# Reading the interface of a minibinder against a DUF6265 protein

The target, a bacterial DUF6265 domain-containing protein: MRALFFVFLLNCAWLSAQDTLQLQEGQYPPKGNLEQVSWITGHWQGEVFGGISEEIWSAPDGDSMMFVFRLVNEGKVTFYEIGHMREIDNTLLMQLKHFDGNLKGWESKDETVDFKLVKIEANKVYFEGITYELISENEMHVYVLVEGKEVLFKYRKS

The starting design, a 90-residue minibinder: DPGTRPVEVSVDGDAAPMRLSRRMTTEELRREFRRVARALGFTDREIRRAFPTFFFAYLVAHPEGPDTEDFARSAARAFERIMRRVLRAR

The site on the target combined hydrophobic side chains (F49, F79, W106, V146) with acidic ones (D100, E111, E147) and the basic K149. The binder laid helix 2 across the hydrophobic patch, with helix 1 beside target D100 and helix 3 beside target E147.

All structures and outcomes here are model predictions, untested by experiment. Each candidate was built on, and compared with, the best design so far, called the baseline.

## 1. R22K, P63T, R81S

Under R22K, P63T and R81S, predicted affinity went up. On helix 2, T63 gained packing against target F49 that proline had lacked. On helix 3, S81 replaced a salt bridge to target E147 with a hydrogen bond, while loop position 22 still made no stable contact. The added packing may have helped, though no change was isolated. All three were carried into the new baseline.

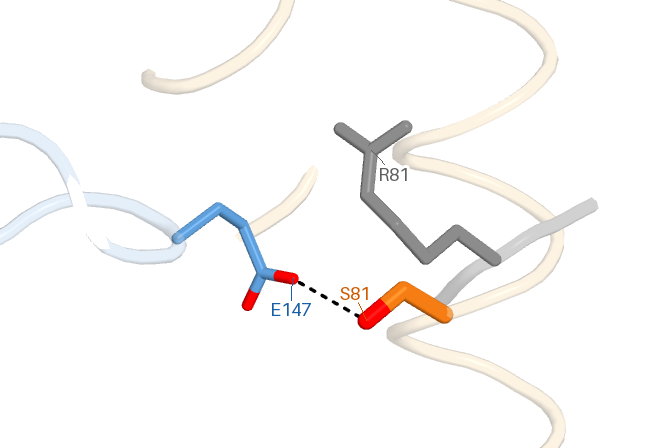
R81S beside target E147, with the old side chain gray, the new one orange and the target blue. These views use one predicted model apiece and draw its polar contacts as dashes; the text goes by what most predictions agree on, which may be fewer bonds.

## 2. R30N, L59F, T63V

R30N, L59F and T63V yielded a binder predicted to grip far less firmly than the baseline. On helix 1, the short, neutral N30 lost the salt bridge to target D100. On helix 2, F59 and V63 both stayed against target F49, and F59 also reached T78. That extra packing apparently could not make up for the lost charge pair.

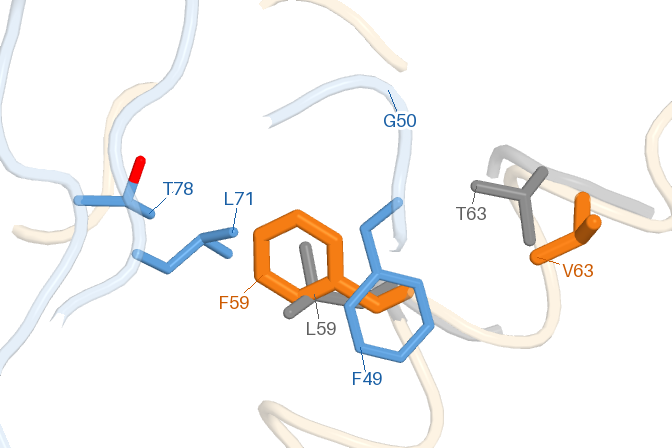
L59F and T63V with target F49, G50, L71 and T78.

## 3. R48Q, V60Y, A78H

Given R48Q, V60Y and A78H, modelled binding dropped sharply. On helix 2, Q48 traded a salt bridge with target E111 for a hydrogen bond to the S108 backbone, and Y60 left target F49 and V146 for K149. Either loss may have outweighed the new hydrogen bond from H78, on helix 3, to target E147.

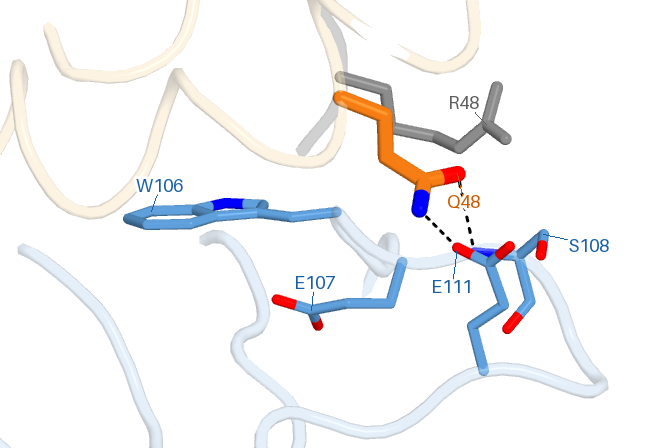
R48Q with target W106, E107, S108 and E111.

## 4. E27D, R45H, L59F

Predicted binding by the E27D, R45H, L59F candidate trailed that of the baseline. D27 on helix 1 kept a negative charge near target D100, and F59 again added target T78. On helix 2, H45 offered target E111 a hydrogen bond in place of a salt bridge, and binder R48 lost its bridge too. Poorer charge pairing was a plausible cause.

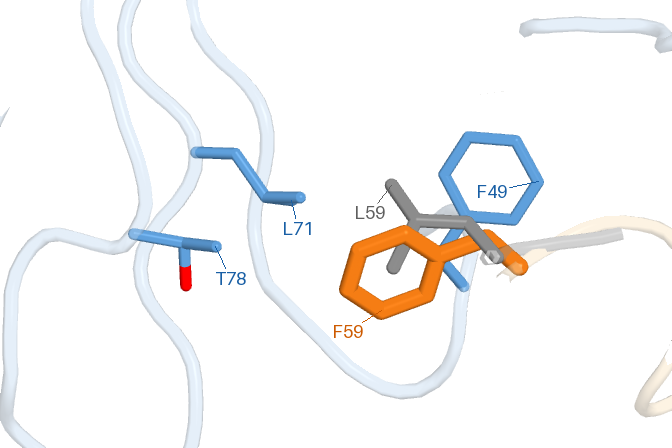
L59F with target F49, L71 and T78.

## 5. R48H, T63V, S74D

R48H, T63V and S74D greatly weakened computed binding. H48, shorter than arginine and mostly uncharged, hydrogen-bonded to target S108 but gave up E107 and E111. V63 lost its hold on target F49, and position 74 on helix 3 made no lasting contact either way. Both charge pairing and packing had suffered.

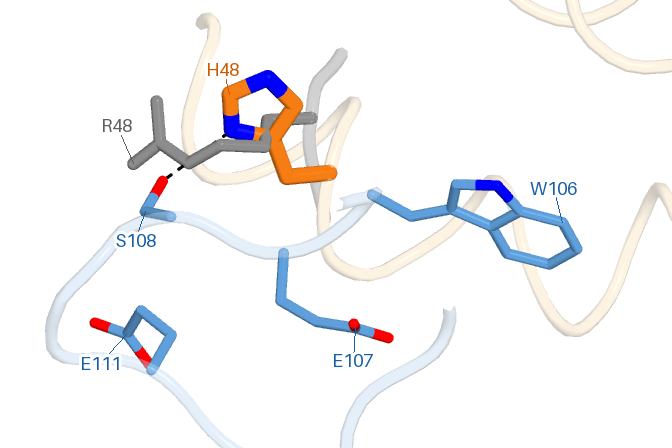
R48H with target W106, E107, S108 and E111.

## 6. T26I, R45N, R48Q

Under T26I, R45N and R48Q, predicted affinity went down steeply. I26 on helix 1 and Q48 both settled against target W106, while binder F51 lost contact with that ring. Replacing the arginines also removed their salt bridges to target E111, probably an important part of the cost.

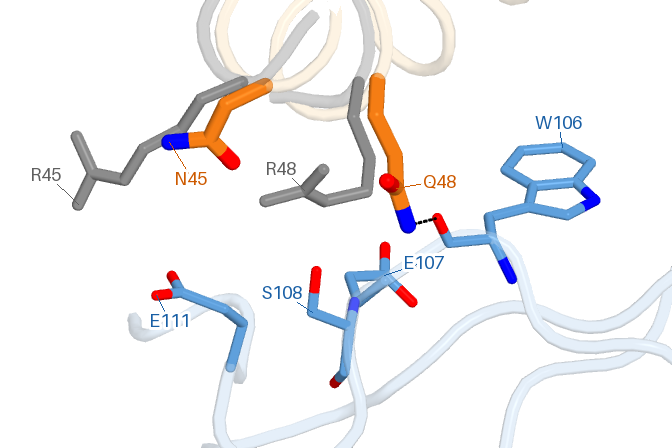
R48Q and R45N with target W106, E107, S108 and E111.

## 7. T26D, R49F, S81I

T26D, R49F and S81I produced a binder expected to hold the target far less firmly. It could not be placed reliably, so only the old contacts offer clues. D26 put an acid at a position near target D100, R49F removed a helix 2 charge that had paired with target E111, and I81 lacked the hydroxyl that had bonded to target E147.

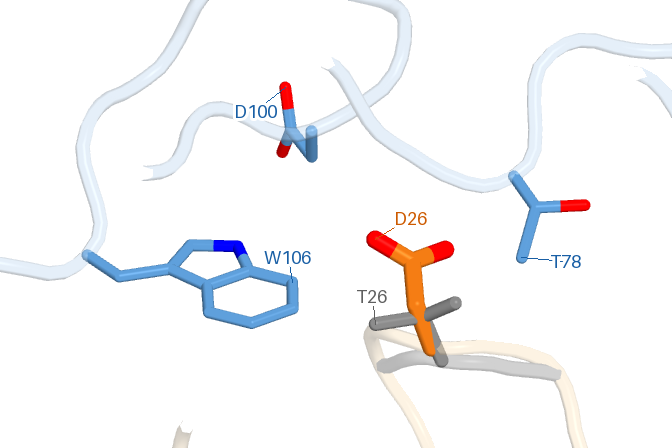
T26D with target T78, D100 and W106.

## 8. R30Y, F51V, S81R

With R30Y, F51V and S81R, modelled binding fell a long way. R81 restored the original salt bridge to target E147, but Y30 lost the one to target D100, and binder R48 parted from target E111. On helix 2, V51 still touched target W106, although valine offers a tryptophan much less surface than phenylalanine does.

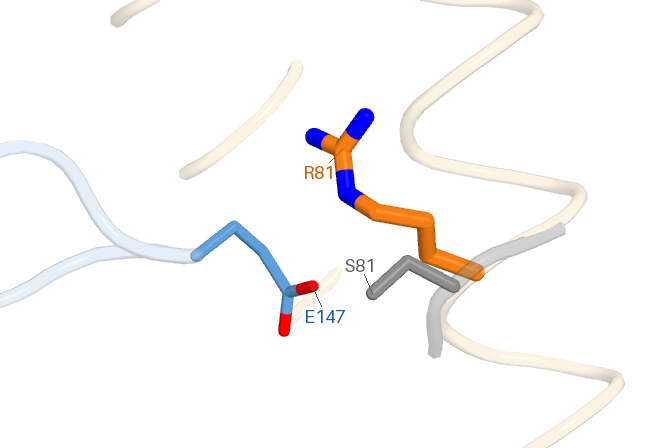
S81R beside target E147.

## 9. R48L, F51H, F55L

The R48L, F51H, F55L candidate lagged far behind the baseline in predicted binding, and its position on the target was uncertain. The original helix 2 residues had paired with target E111 and covered W106 and F79. Removing a charge and both phenyl rings presumably left too little to anchor the helix.

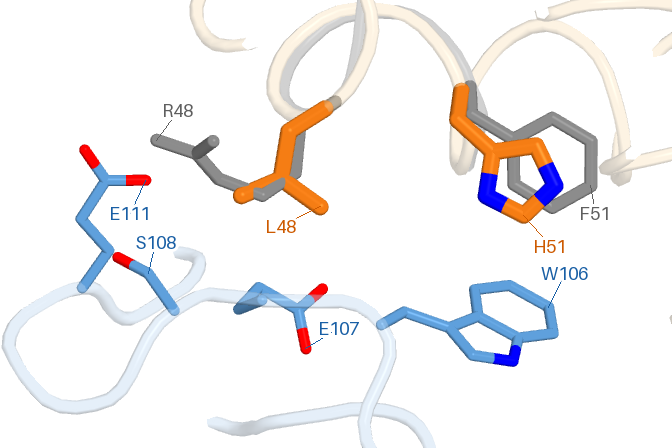
R48L and F51H with target W106, E107, S108 and E111.

## 10. R49E, F56W, E64Y

R49E, F56W and E64Y, all on helix 2, severely weakened predicted binding. The larger W56 reached target F49 and F153 but left H98. E49 reversed a charge that had paired with target E111, and Y64 only grazed target K149, where glutamate had formed a salt bridge. The broken charge pairs may have mattered more than the broader packing.

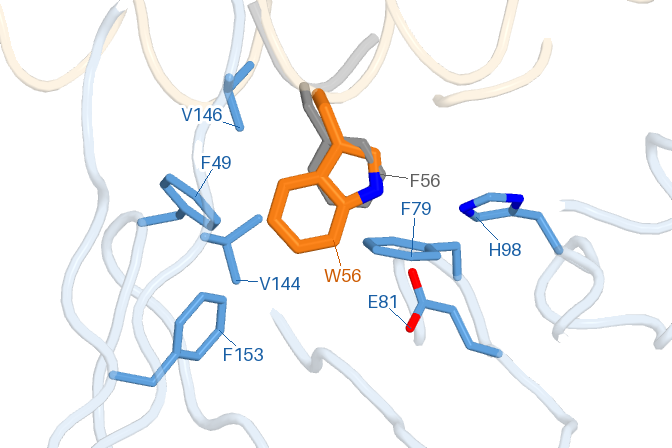
F56W among target F49, F79, H98, V146 and F153.

## 11. F55M, L59F, R85V

Under F55M, L59F and R85V, computed affinity went down. M55 kept target W106 but released F79, which binder F59 now touched. On helix 3, V85 could not replace arginine's salt bridge to target E147. Redistributing the hydrophobic contacts did not seem to compensate.

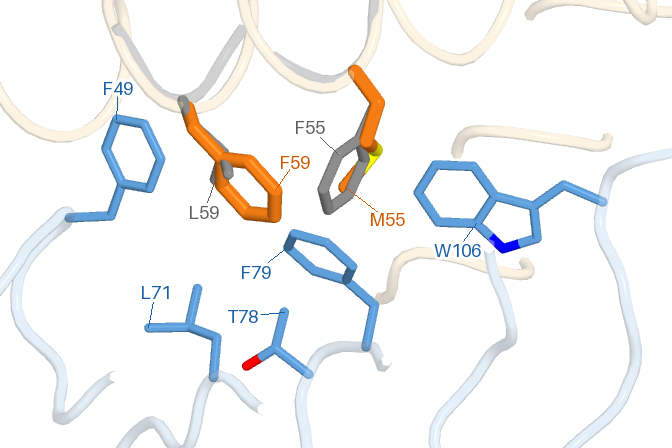
L59F and F55M with target F49, T78, F79 and W106.

## 12. P52I, V60L, T63Y

P52I, V60L and T63Y yielded a binder predicted to grip about as firmly as the baseline. Along helix 2, I52 kept target H98 but lost W106, L60 added target K149 and V151, and Y63 added target G50 and N73. Binder R49 and S81 lost their polar links to the target, so gains and losses may have cancelled. The baseline remained candidate 1.

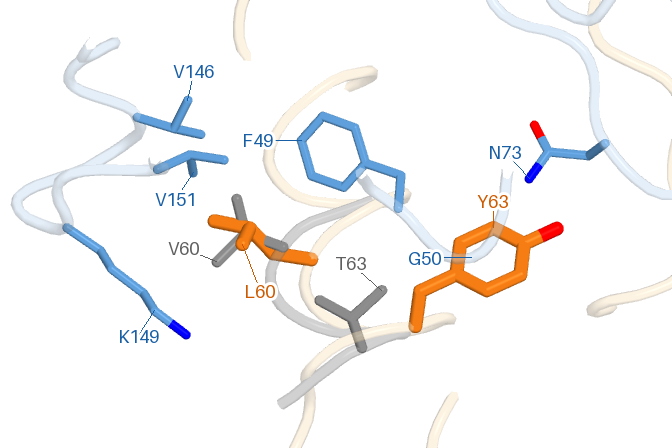
V60L and T63Y with target F49, G50, N73, V146, K149 and V151.

## 13. R30H, R48H, F51I

Given R30H, R48H and F51I, predicted binding dropped heavily. H30 rested on target W106 instead of pairing with D100, H48 found no stable partner, and I51 merely brushed target W106. Histidine appeared a poor substitute for arginine's reach and dependable charge, though the missing aromatic ring could also have contributed.

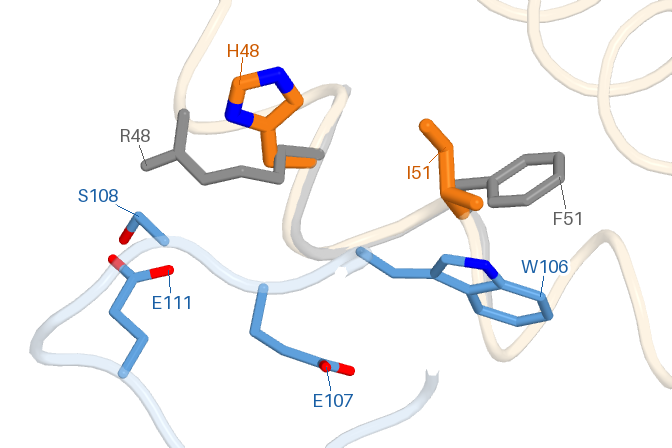
R48H and F51I with target W106, E107, S108 and E111.

## 14. T26Y, F51L, T53K

Modelled binding by the T26Y, F51L, T53K candidate fell far short of the baseline's. Y26 lay against target D100 and W106, while L51 lost contact with that tryptophan. On helix 2, K53 scarcely met target E147, against which threonine had packed. Placing a positive charge near an acid had not been enough to make a salt bridge.

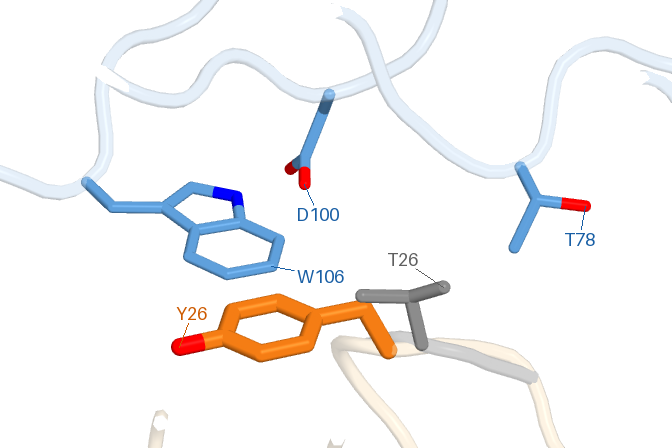
T26Y with target T78, D100 and W106.

## 15. F55L, A57P, E64V

F55L, A57P and E64V greatly reduced predicted binding, and no trustworthy arrangement of the complex emerged. Proline lacks a backbone NH and may have distorted helix 2 beside target V146 and E147. The other changes removed a ring that had met target F79 and W106, and the acid that had paired with target K149.

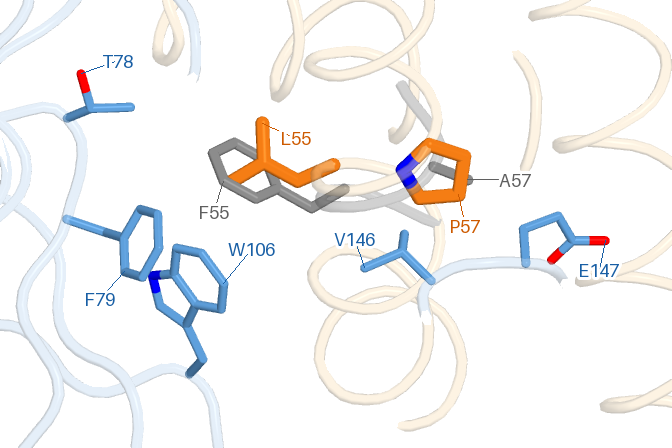
F55L and A57P with target F79, W106, V146 and E147.

## 16. R30Y, F56L, A57M

Under R30Y, F56L and A57M, expected affinity went down sharply. L56 kept target V146 but lost F79 and H98, while M57 pressed against target V146 and E147. As in candidate 8, Y30 gave up the salt bridge to target D100, and binder R48 lost its own to target E111. That recurrence cast suspicion on R30Y without isolating it.

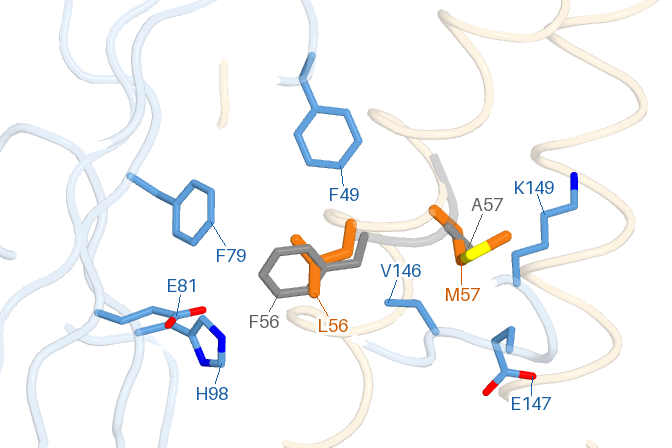
F56L and A57M with target F79, H98, V146 and E147.

## 17. D14K, F56L, E64D

D14K, F56L and E64D yielded a binder predicted to grip more firmly than the baseline. L56 packed against target F49 and V146, giving up F79 and H98, and the shorter D64 preserved the salt bridge to target K149. Binder T26 and R30 gained packing on target W106, although binder R49 lost its bridge to target E111.

K14, on strand 2, made no stable contact, but its positive charge might have suited the acidic site from a distance. The contacts did not settle which change helped. The result did suggest that F56L alone had not caused the drop in candidate 16. All three changes entered the new baseline.

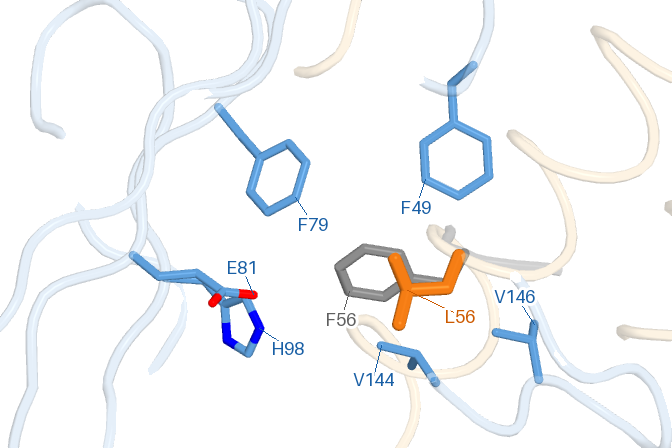
F56L among target F49, F79, H98 and V146.

## 18. T26A, L56S, R85Y

Given T26A, L56S and R85Y, computed binding dropped. A26 lost threonine's hydrogen bond to the backbone of target T78 and only skimmed W106. The small, polar S56 kept target V146 but lost F49, and Y85 gave up the salt bridge to target E147. Any of these losses could have contributed.

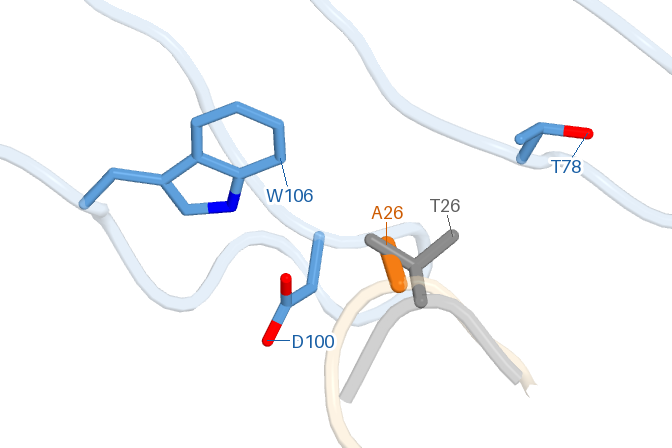
T26A with target T78, D100 and W106.

## The resulting design and what the target wants

Candidate 17 was the best design overall, with a confidently modelled interface and better predicted binding than the start. It carried R22K, P63T and R81S together with D14K, F56L and E64D.

Its sequence: DPGTRPVEVSVDGKAAPMRLSKRMTTEELRREFRRVARALGFTDREIRRAFPTFFLAYLVAHTDGPDTEDFARSAARAFESIMRRVLRAR

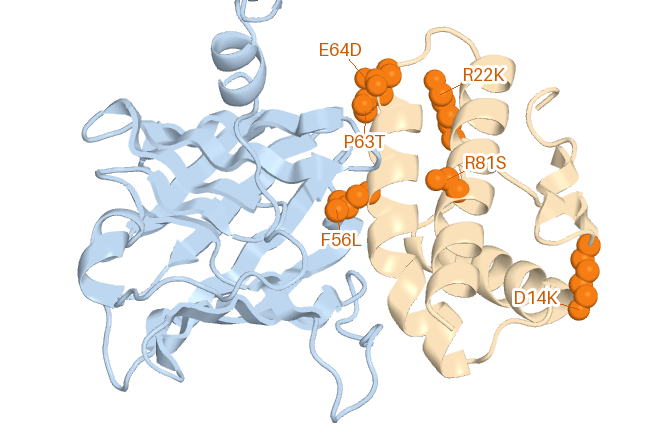
The whole final complex, with the target pale blue, the binder pale orange and side chains that differ from the start as orange spheres.

Because changes always came in groups, preferences at single positions are inferences. The predictions favored a hydrophobic face on helix 2, with phenylalanines at binder positions 51 and 55 covering target W106 and F79. Moderately sized side chains (L56, L59, V60 and T63) suited the patch around target F49 and V146. Leucine at binder position 60 and tyrosine at 63 were tolerated together, without a net gain.

Around that face, the predictions favored complementary charges: binder R30 for target D100, R48 for target E111, R85 for target E147, and an acid at binder position 64 for target K149. Small hydroxyl side chains served at binder positions 26 and 81, bonding to the target's T78 backbone and E147.

Above all, the predictions argued against replacing binder R30, R48 or F51, since every candidate that did so fared far worse. They also disfavored candidates that removed binder R45 or R49, enlarged L59 to phenylalanine, or put serine at 56 or proline at 57. Extra packing elsewhere did not rescue a design that had given up the key arginines or the aromatic rings facing target W106.